A tyrosine on a helix of the tail completion protein marks one end of the site studied here, which also takes in a hydrophobic strand and several acidic residues. This protein is the target, and the binder is a nanobody.

Target sequence: MIKNQEETTLYKLLNAFVVYGDENFQINSTVIGPTEEMDVEKMDASLFPILFINPSTASIDKGEADISIELIIATLQPNDLKSRTYVLSNMFYVMKDIIALGHNHAYDDTKFIPRCTMELPVSLDPFTARFENMLVGWSTQLTFGVDNTNDVCLIPMS

Starting nanobody: QVQLQESGGGSVQAGGSLRLSCVASGSSFIFLNMDWYRQAPGKQRELVAGIFFGGDTNYGDFVKGRFTISRDNAKNTVYLQMDSLKPEDTAVYYCAASRFRTKDRKNDYWGHGTQVTVSS

The two are predicted to dock like this:
């Protein structure tokens, strides 16, 4: 059988969050992949606010797997402290909405995400001077518990 | 840094078929959104077809079911199958790519183009 990367559980989770970002009118772009490969200085301002979606870690145990992804919501750093606080507050609520979509859809086999369970609580970490002091926003790790069935064989192993 | 190399262009009679290929080199091909554009002399560049990371596709209105975009992530390649070709399809065809899914469709990387000529 020829493997199709679009059908793996990790692939479906990543794609679901791309769709959630695309559906949110406060997010101008989404991107998958390691943030260290991004050259923020060359990115057009019209891309922001941006949702970064990174595969993170995975663990495998009897009959079960945990898949973690990192989400980062970011926008350009404003010049003054009042504007930074306002932007942080707005970006928090954008991230909260994205997380809620991931949680609500994790149980529905008829949606983009396979049946799985998102772990709670979720911690959000602010940043105000990241990526060479250009960006402000929030980062989080989301962990999904997934049945250790056929999809586990398609998860990259170290 | 992503580099794109098109191939498969050439001359064909009206009603014929061609298959364009675009090979990407560099990291993270599986995360790229890939587009085909075309530009005839004296005309603006226009989207022919696009395929996103998740596999969803879209087409320019003029395609009307004649072209099909697909990708092979194992070969770092995107394809454009062009059937029922018309003289109006004569243009330089460009492969383009982006790491970003944007509402205004913005591309970071471009190939050098391949000529397609359709004779009546």
């Amino acid at each position: 059988m020829i493997k199709n990367q679009e059908e793996t559980t990790l692939y479906k989770l990543l794609n679901a969050f791309v769709v959630y970002g695309d559906e949110n009118f406060q997010i101008n772009s989404t991107v998958i992949g390691p943030t260290e490969e991004m050259d923020v200085e060359k990115m057009d301002a019209s891309l922001f606010p941006i949702l970064f979606i990174n595969p993170s870690t995975a663990s495998i145990d009897k009959g079960e797997a945990d898949i973690s992804i990192e989400l980062i919501i970011a926008t350009l750093q404003p010049n003054d402290l009042k504007s930074r606080t306002y932007v942080l507050s707005n970006m928090f609520y954008v991230m909260k909405d994205i997380i809620a979509l991931g949680h609500n859809h994790a149980y529905d086999d008829t949606k983009f995400i396979p049946r799985c369970t998102m772990e709670l609580p979720v911690s959000l970490d602010p940043f105000t001077a990241r990526f060479e002091n250009m960006l402000v926003g929030w980062s989080t790790q989301l962990t999904f518990g997934v049945d250790n069935t056929n999809d586990v064989c398609l998860i990259p192993m170290s | 840094q992503v580099q794109l190399q098109e191939s498969g262009g050439g001359s064909v009679q009206a009603g014929g078929s061609l298959r364009l290929s675009c090979v990407a080199s560099g990291s993270s091909f599986i995360f790229l959104n890939m587009d085909w554009y075309r530009q005839a002399p004296g005309k603006q560049r226009e989207l022919v077809a696009g395929i996103f990371f998740g596999g969803d596709t879209n087409y320019g209105d003029f395609v009307k079911g004649r072209f099909t975009i697909s990708r092979d992530n194992a070969k770092n390649t995107v394809y454009l199958q062009m059937d029922s070709l018309k003289p109006e399809d004569t243009a330089v065809y460009y492969c383009a790519a982006s790491r970003f899914r944007t509402k205004d469709r913005k591309n970071d990387y471009w190939g050098h183009g391949t000529q397609v000529t359709v004779s009546s």

Every structure and outcome here is computed, so even a convincing effect on binding remains unmeasured. Residues are numbered sequentially along each chain, without an antibody numbering scheme. Each trial makes replacements in the template, the best nanobody so far, whose binding loops are CDR1, CDR2 and CDR3.

## Trial 1: position 99

What does R99F, in CDR3, do to the starting design? The variant is more likely to bind, by the model, and becomes the template. Arg99 forms a salt bridge with the target's Glu37 and a hydrogen bond to the backbone of its Ile32. Phe99 gives up both and only grazes the target's Thr30 and Val31, while the binder's Phe100 gains contact with target Ser29. The ring may help indirectly, by settling the loop.

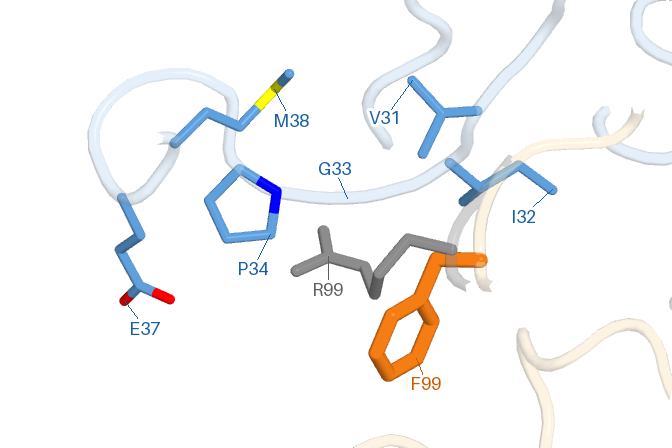
R99F near target Val31, Ile32 and Glu37, with the old side chain gray, the new one orange and target residues blue. Throughout, dashed lines are the polar contacts of just the one model drawn; the description keeps to bonds found in a majority of the models.

## Trial 2: position 102

How does T102S, which removes a methyl group in CDR3, fare? It ranks higher and is carried forward. Either side chain rests against the target's Ser29, so the differences lie nearby. The binder's Lys103 now lies against target Asn28 and hydrogen-bonds to it backbone to backbone, and binder Asp104 takes over from Lys106 in bonding to target Ser46. The smaller residue perhaps lets the loop sit closer.

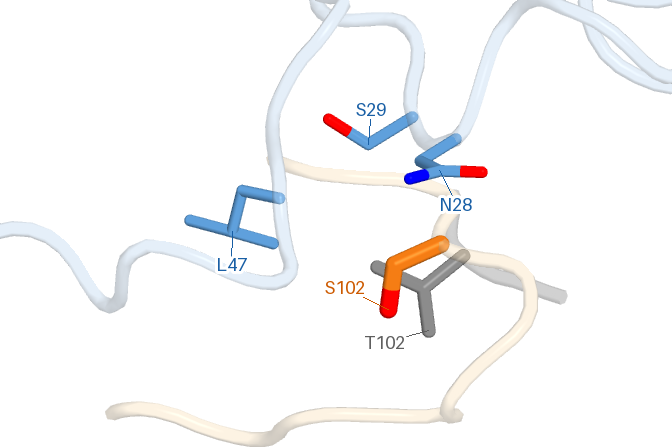
T102S beside target Asn28, Ser29 and Leu47.

## Trial 3: position 99

What follows from F99L in CDR3? This is expected to be a weaker binder, so Phe99 stays. Leucine brushes the target's Thr30 and Val31 just as phenylalanine does. Binder Arg101 and Lys106 gain contacts, but Phe100 loses target Ser29. That fits the idea that the ring positions its neighbor in a way hydrophobicity alone cannot.

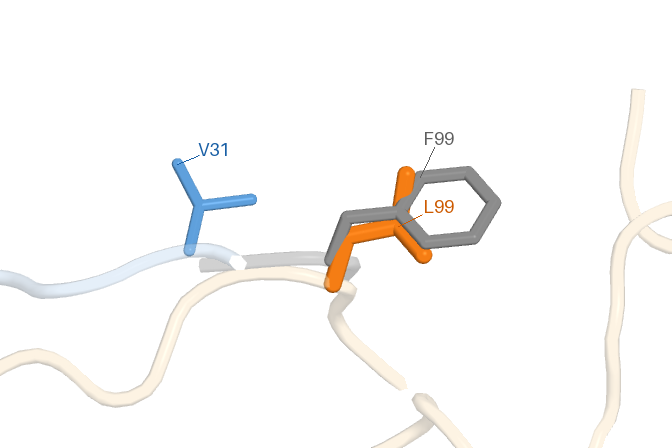
F99L beside target Val31.

## Trial 4: position 54

How does the design respond to G54E in CDR2? It ranks far lower, and the template stands. Gly54 lightly touches the target's helix at Tyr11 and Asn15, whereas the variant cannot be placed reliably. There may be no room for a side chain, or the loop may need a backbone shape that favors glycine.

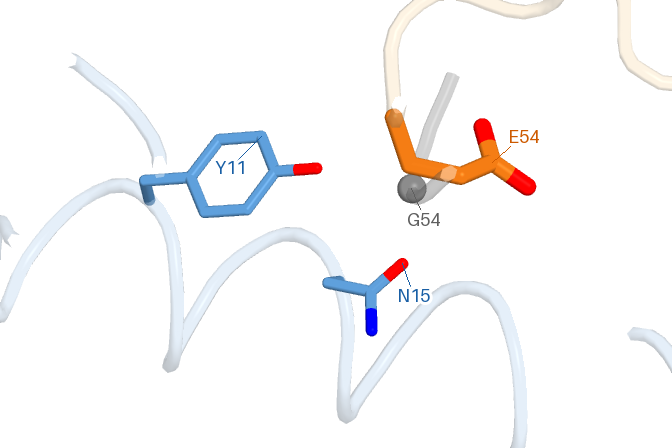
G54E beside target Tyr11 and Asn15.

## Trial 5: positions 54 and 101

What happens with G54A/R101Y, in CDR2 and CDR3? The pair makes a much poorer predicted binder and is dropped. In the template, Arg101 forms a salt bridge with the target's Asp22 and a backbone hydrogen bond with its Thr30. Tyrosine cannot supply that charge, and alanine adds bulk beside the target's helix. With no dependable pose, this trial cannot separate their effects.

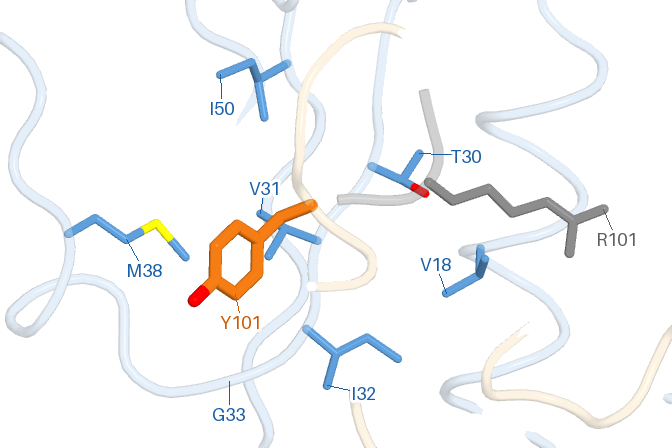
R101Y laid onto the template's pose, near target Val18, Thr30 and Ile32.

## Trial 6: positions 32 and 106

Where does L32Q/K106R, in CDR1 and CDR3, leave the design? It is expected to be a stronger binder and becomes the template. Leu32 has no steady partner, but Gln32 reaches the target's Val18. Arg106, like lysine, pairs with target Asp44 and leans on Leu47.

CDR1 also changes its grip: Ser28 meets the target's Pro34 and hydrogen-bonds to its Glu37, and Phe29 meets its Val31. Meanwhile binder Ile30, Phe31 and Phe53 lose target Tyr11, Ile32 and Leu14, respectively. The rearrangement may explain the gain, though neither replacement can be credited alone.

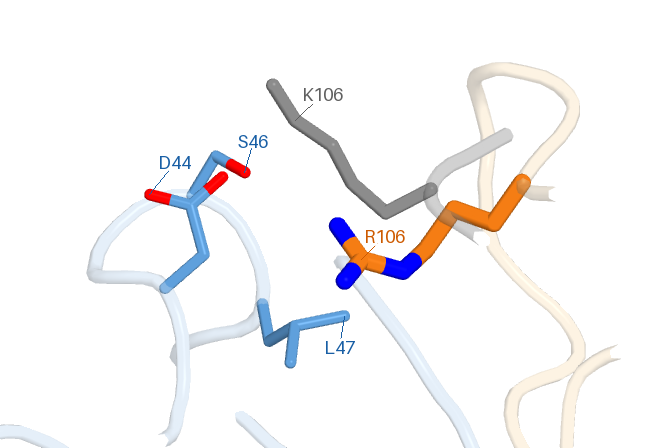
K106R beside target Asp44, Ser46 and Leu47.

## Trial 7: positions 28 and 30

What comes of S28Y/I30F, which adds aromatic rings to CDR1? The model finds it far less likely to bind, and neither is kept. Tyr28 lies against the target's Pro34 and Glu37 without serine's hydrogen bond. Phe30 meets target Tyr11, giving up Ile30's packing and backbone bond with target Ile32. Binder Phe31 and Phe53 regain contacts, but Phe29 loses the target's Val31, Gly33 and Pro34. Together, the rings seem to dislodge the loop.

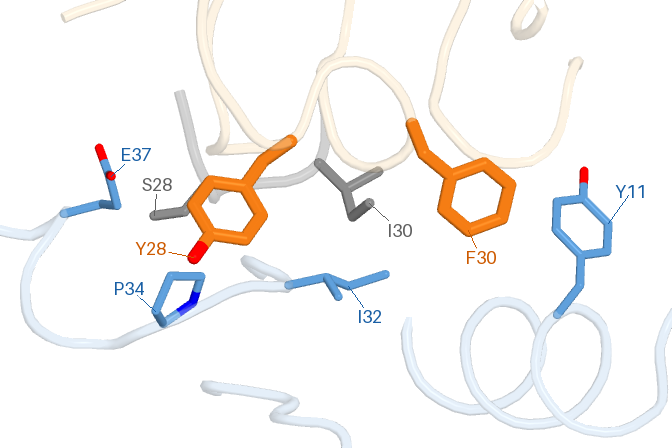
S28Y/I30F near target Tyr11, Ile32, Pro34 and Glu37.

## Trial 8: position 28

How does S28H perform in CDR1? It ranks lower, so serine remains. His28 holds no steady contact where Ser28 engages the target's Pro34 and Glu37, and binder Lys103 loses its bond to the backbone of target Gly21. A ring may be too bulky for this spot.

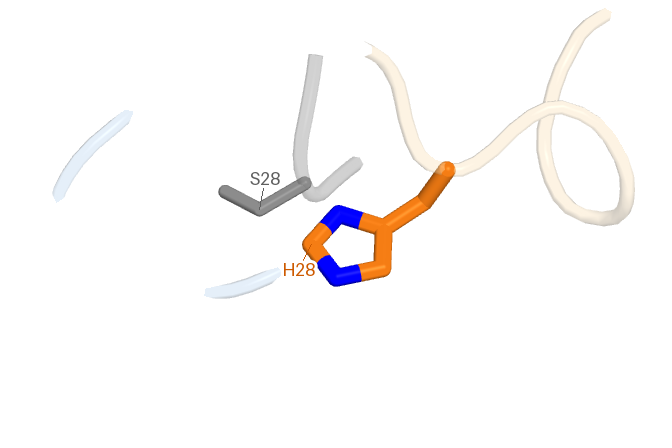
S28H with the old binder laid onto the new pose, and no target residue close enough to draw.

## Trial 9: positions 100 and 103

What is the effect of F100Y/K103L in CDR3? A much weaker binder is predicted, and the template is unchanged. Phe100 normally nestles among the target's Val31, Met38, Met43, Leu47 and Ile50, while Lys103 hydrogen-bonds to the backbone of target Gly21, Asp22, Asn24 and Ile27. The variant's position is uncertain. A hydroxyl in the hydrophobic pocket, the loss of lysine's amino group, or both could be responsible.

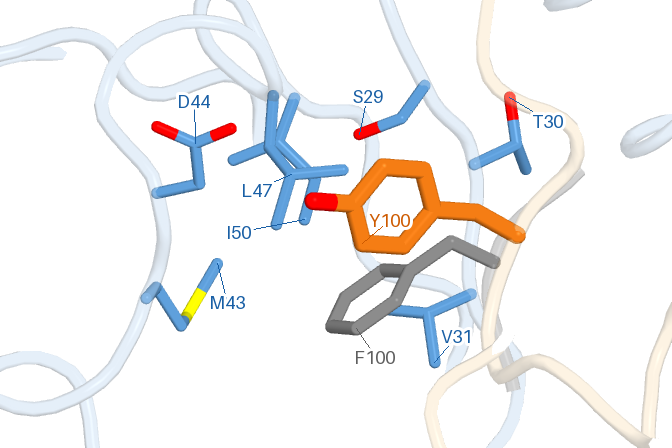
F100Y laid onto the template's pose, among target Val31, Met43, Leu47 and Ile50.

## Trial 10: positions 29 and 102

How does F29M/S102T, in CDR1 and CDR3, compare? It ranks about level with the template, which is retained. Met29 keeps the target's Glu37 and Met38 but not Phe29's hold on Val31, Gly33 and Pro34. Thr102 still touches target Ser29. Other contacts also go, including binder Ile30's backbone bond to target Ile32, so the contacts do not explain the even result.

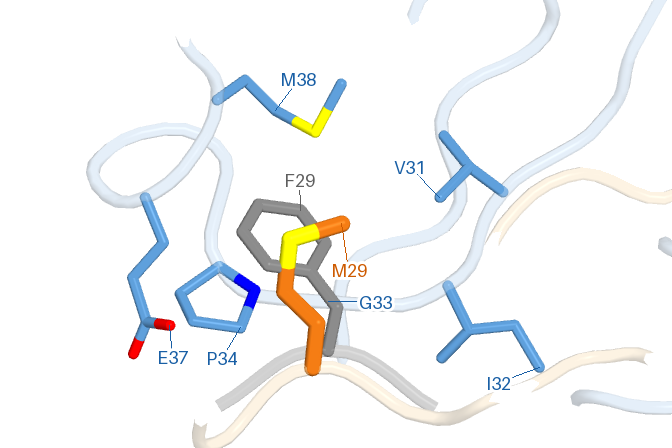
F29M near target Val31, Pro34, Glu37 and Met38.

## Trial 11: position 54

What does G54A do by itself in CDR2? It is far less likely to bind, by the model, and is discarded. Yet Ala54 touches the target's Asn15 more fully than glycine does, and its backbone hydrogen-bonds to target Tyr11. Binder Gln32 shifts from target Val18 to Ile32. The added contacts do not account for the drop; even a methyl may strain the loop or its fit. This replacement could alone explain trial 5.

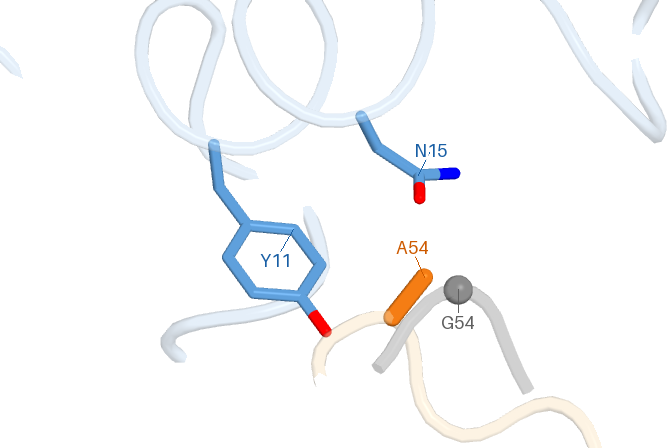
G54A beside target Tyr11 and Asn15.

## Trial 12: position 54

How does G54E fare in the present template? Again it ranks far lower, and Gly54 stays. Glycine's light touch on the target's Asn15 gives way to an unreliable pose. Since neutral alanine is also disfavored, the problem is probably having a side chain at all.

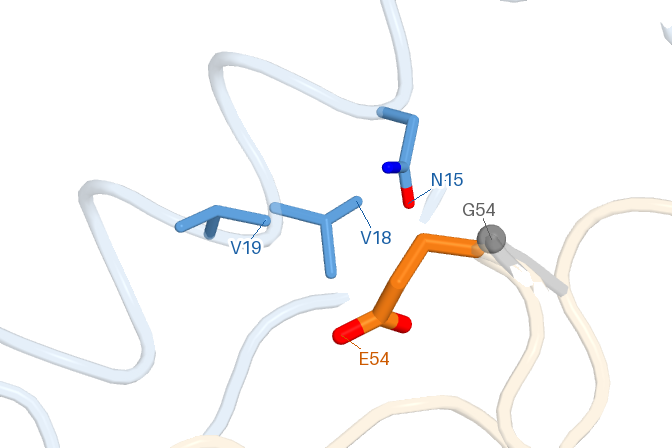
G54E laid onto the template's pose, near target Asn15, Val18 and Val19.

## Trial 13: position 100

What does F100K bring to CDR3? The result is a far poorer predicted binder and is set aside. Phe100's ring fits among the target's Val31, Met38, Met43, Leu47 and Ile50, but the lysine variant finds no trustworthy placement. Burying a charge there would be costly, which suggests this pocket needs a nonpolar occupant.

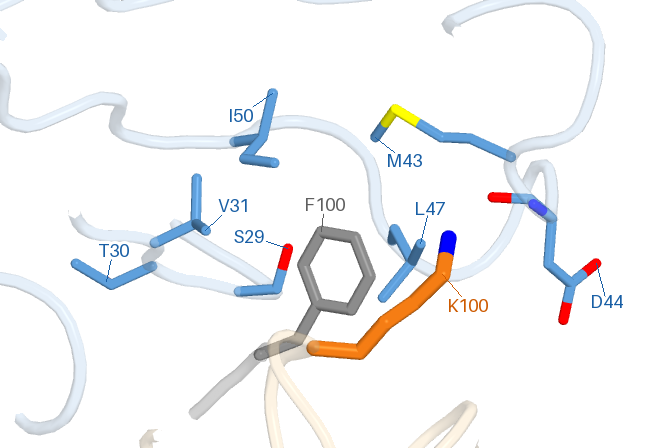
F100K laid onto the template's pose, near target Val31, Met43, Asp44, Leu47 and Ile50.

## Trial 14: position 28

What about S28V in CDR1? Predicted binding is essentially unchanged, and the template keeps serine. Val28 touches the target's Pro34 and Glu37 without the hydrogen bond, and binder Phe100 loses target Ser29. Taken with histidine and tyrosine, this suggests that compactness matters more here than the hydroxyl.

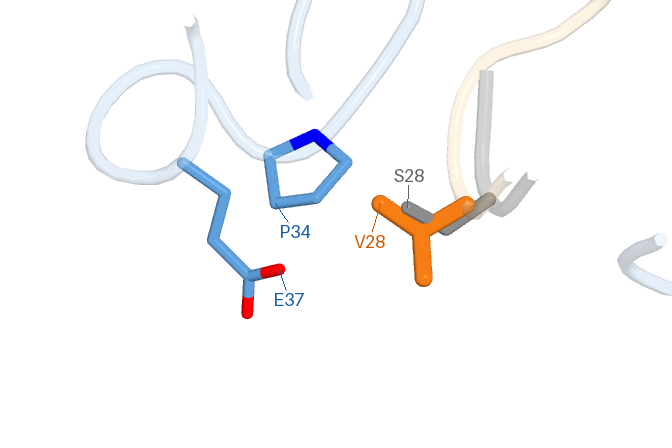
S28V beside target Pro34 and Glu37.

## Trial 15: positions 32 and 101

How does Q32E/R101K, in CDR1 and CDR3, turn out? It is expected to be a much weaker binder and is not adopted. Gln32 and Arg101 both touch the target's Val18 in the template, and the variant has no reliable pose. Glutamate may bring an unwelcome charge to that hydrophobic spot, or lysine may not reproduce arginine's pairing with target Asp22. Neither is tested alone.

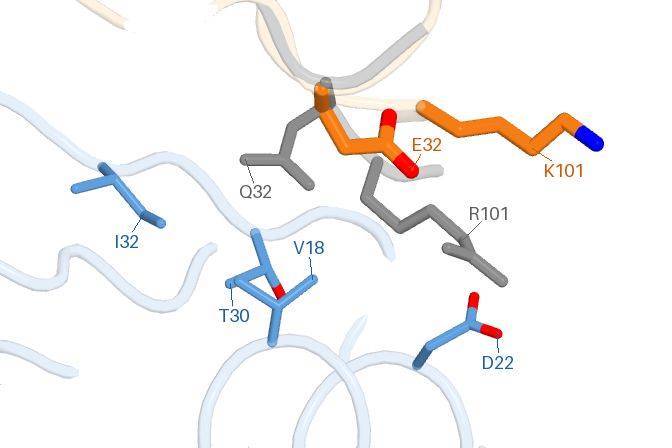
Q32E/R101K laid onto the template's pose, near target Val18, Asp22, Thr30 and Ile32.

## Trial 16: position 30

What results from I30E in CDR1? The design falls far down the ranking, so Ile30 remains. Isoleucine lies against the target's Ile32 while their backbones hydrogen-bond; with glutamate, the model cannot dock the binder confidently. A charge probably suits this hydrophobic strand poorly.

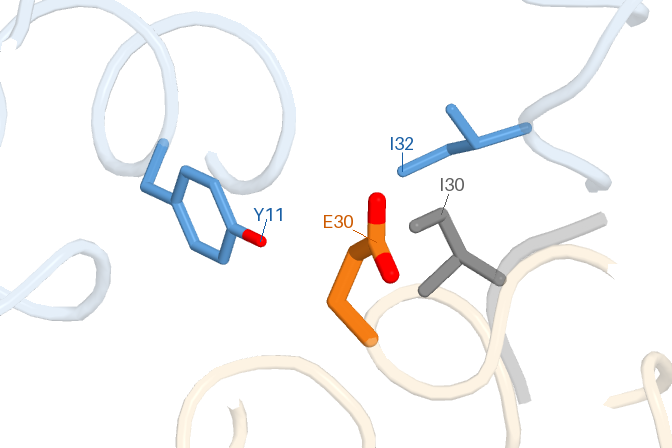
I30E laid onto the template's pose, near target Tyr11 and Ile32.

## Trial 17: position 103

What difference does K103R make in CDR3? It is about as likely to bind, by the model, and lysine is kept. Arg103 preserves hydrogen bonds to the backbone of the target's Asp22 and Ile27 and adds contact with its Phe25, while letting go of Gly21, Asn24 and Asn28. Either positive group seems able to serve these backbone carbonyls.

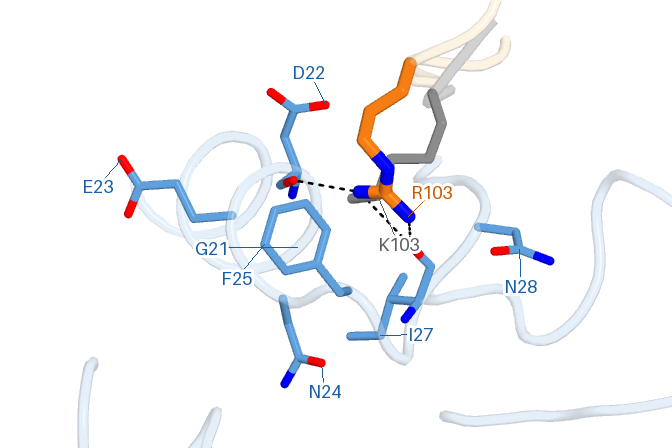
K103R among target Gly21, Asp22, Asn24, Phe25, Ile27 and Asn28.

## Trial 18: position 32

How does the design take Q32P in CDR1? It ranks far lower, leaving the template as it is. Gln32 touches the target's Val18, but the proline variant cannot be positioned with confidence. Proline restricts the backbone and lacks an amide hydrogen, so it may distort the loop.

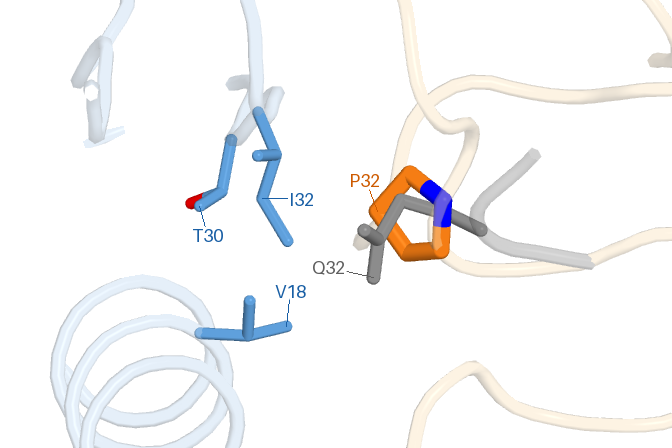
Q32P near target Val18, Thr30 and Ile32.

## The resulting design

The best design is the template from trial 6, carrying L32Q/R99F/T102S/K106R. It ranks far higher than the start, and its predicted interface is confident.

Final nanobody: QVQLQESGGGSVQAGGSLRLSCVASGSSFIFQNMDWYRQAPGKQRELVAGIFFGGDTNYGDFVKGRFTISRDNAKNTVYLQMDSLKPEDTAVYYCAASFFRSKDRRNDYWGHGTQVTVSS

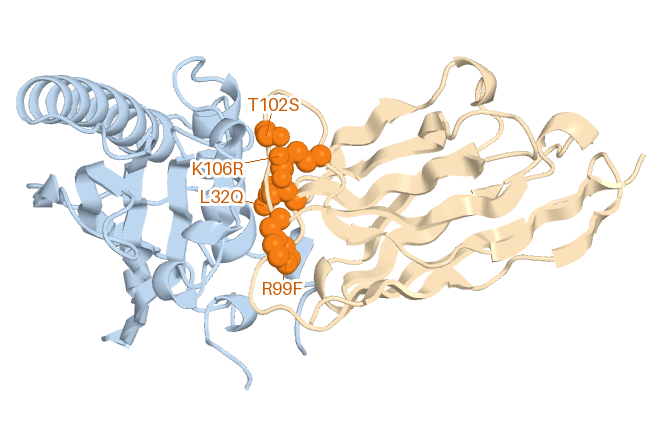
The whole final complex, with the target pale blue, the binder pale orange and side chains that differ from the start as orange spheres.

## What the target wants

In CDR3, the predictions favor nonpolar Phe100 in the pocket around the target's Val31, Met43, Leu47 and Ile50, with positive side chains nearby. Arg101 pairs with target Asp22 and Arg106 with target Asp44, though neither is tested in isolation. Lysine or arginine at 103 serves the target's loop backbone. Phenylalanine is preferred at 99, and serine over threonine at 102 when changed alone.

In CDR1, they favor a compact residue at 28, a hydrophobic one at 29 and isoleucine at 30, following the target from Val31 to Met38. Gln32, gained together with Arg106, meets target Val18. In CDR2, Phe53 lies against the target's Tyr11, Asn15 and Ile32, and its neighbor is best left as glycine.

The predictions argue against a side chain at binder position 54, a ring at 28, glutamate at 30, proline at 32 and lysine at 100. They also caution against judging by contacts alone: a design can lose a salt bridge and rank higher, or gain a hydrogen bond and rank far lower.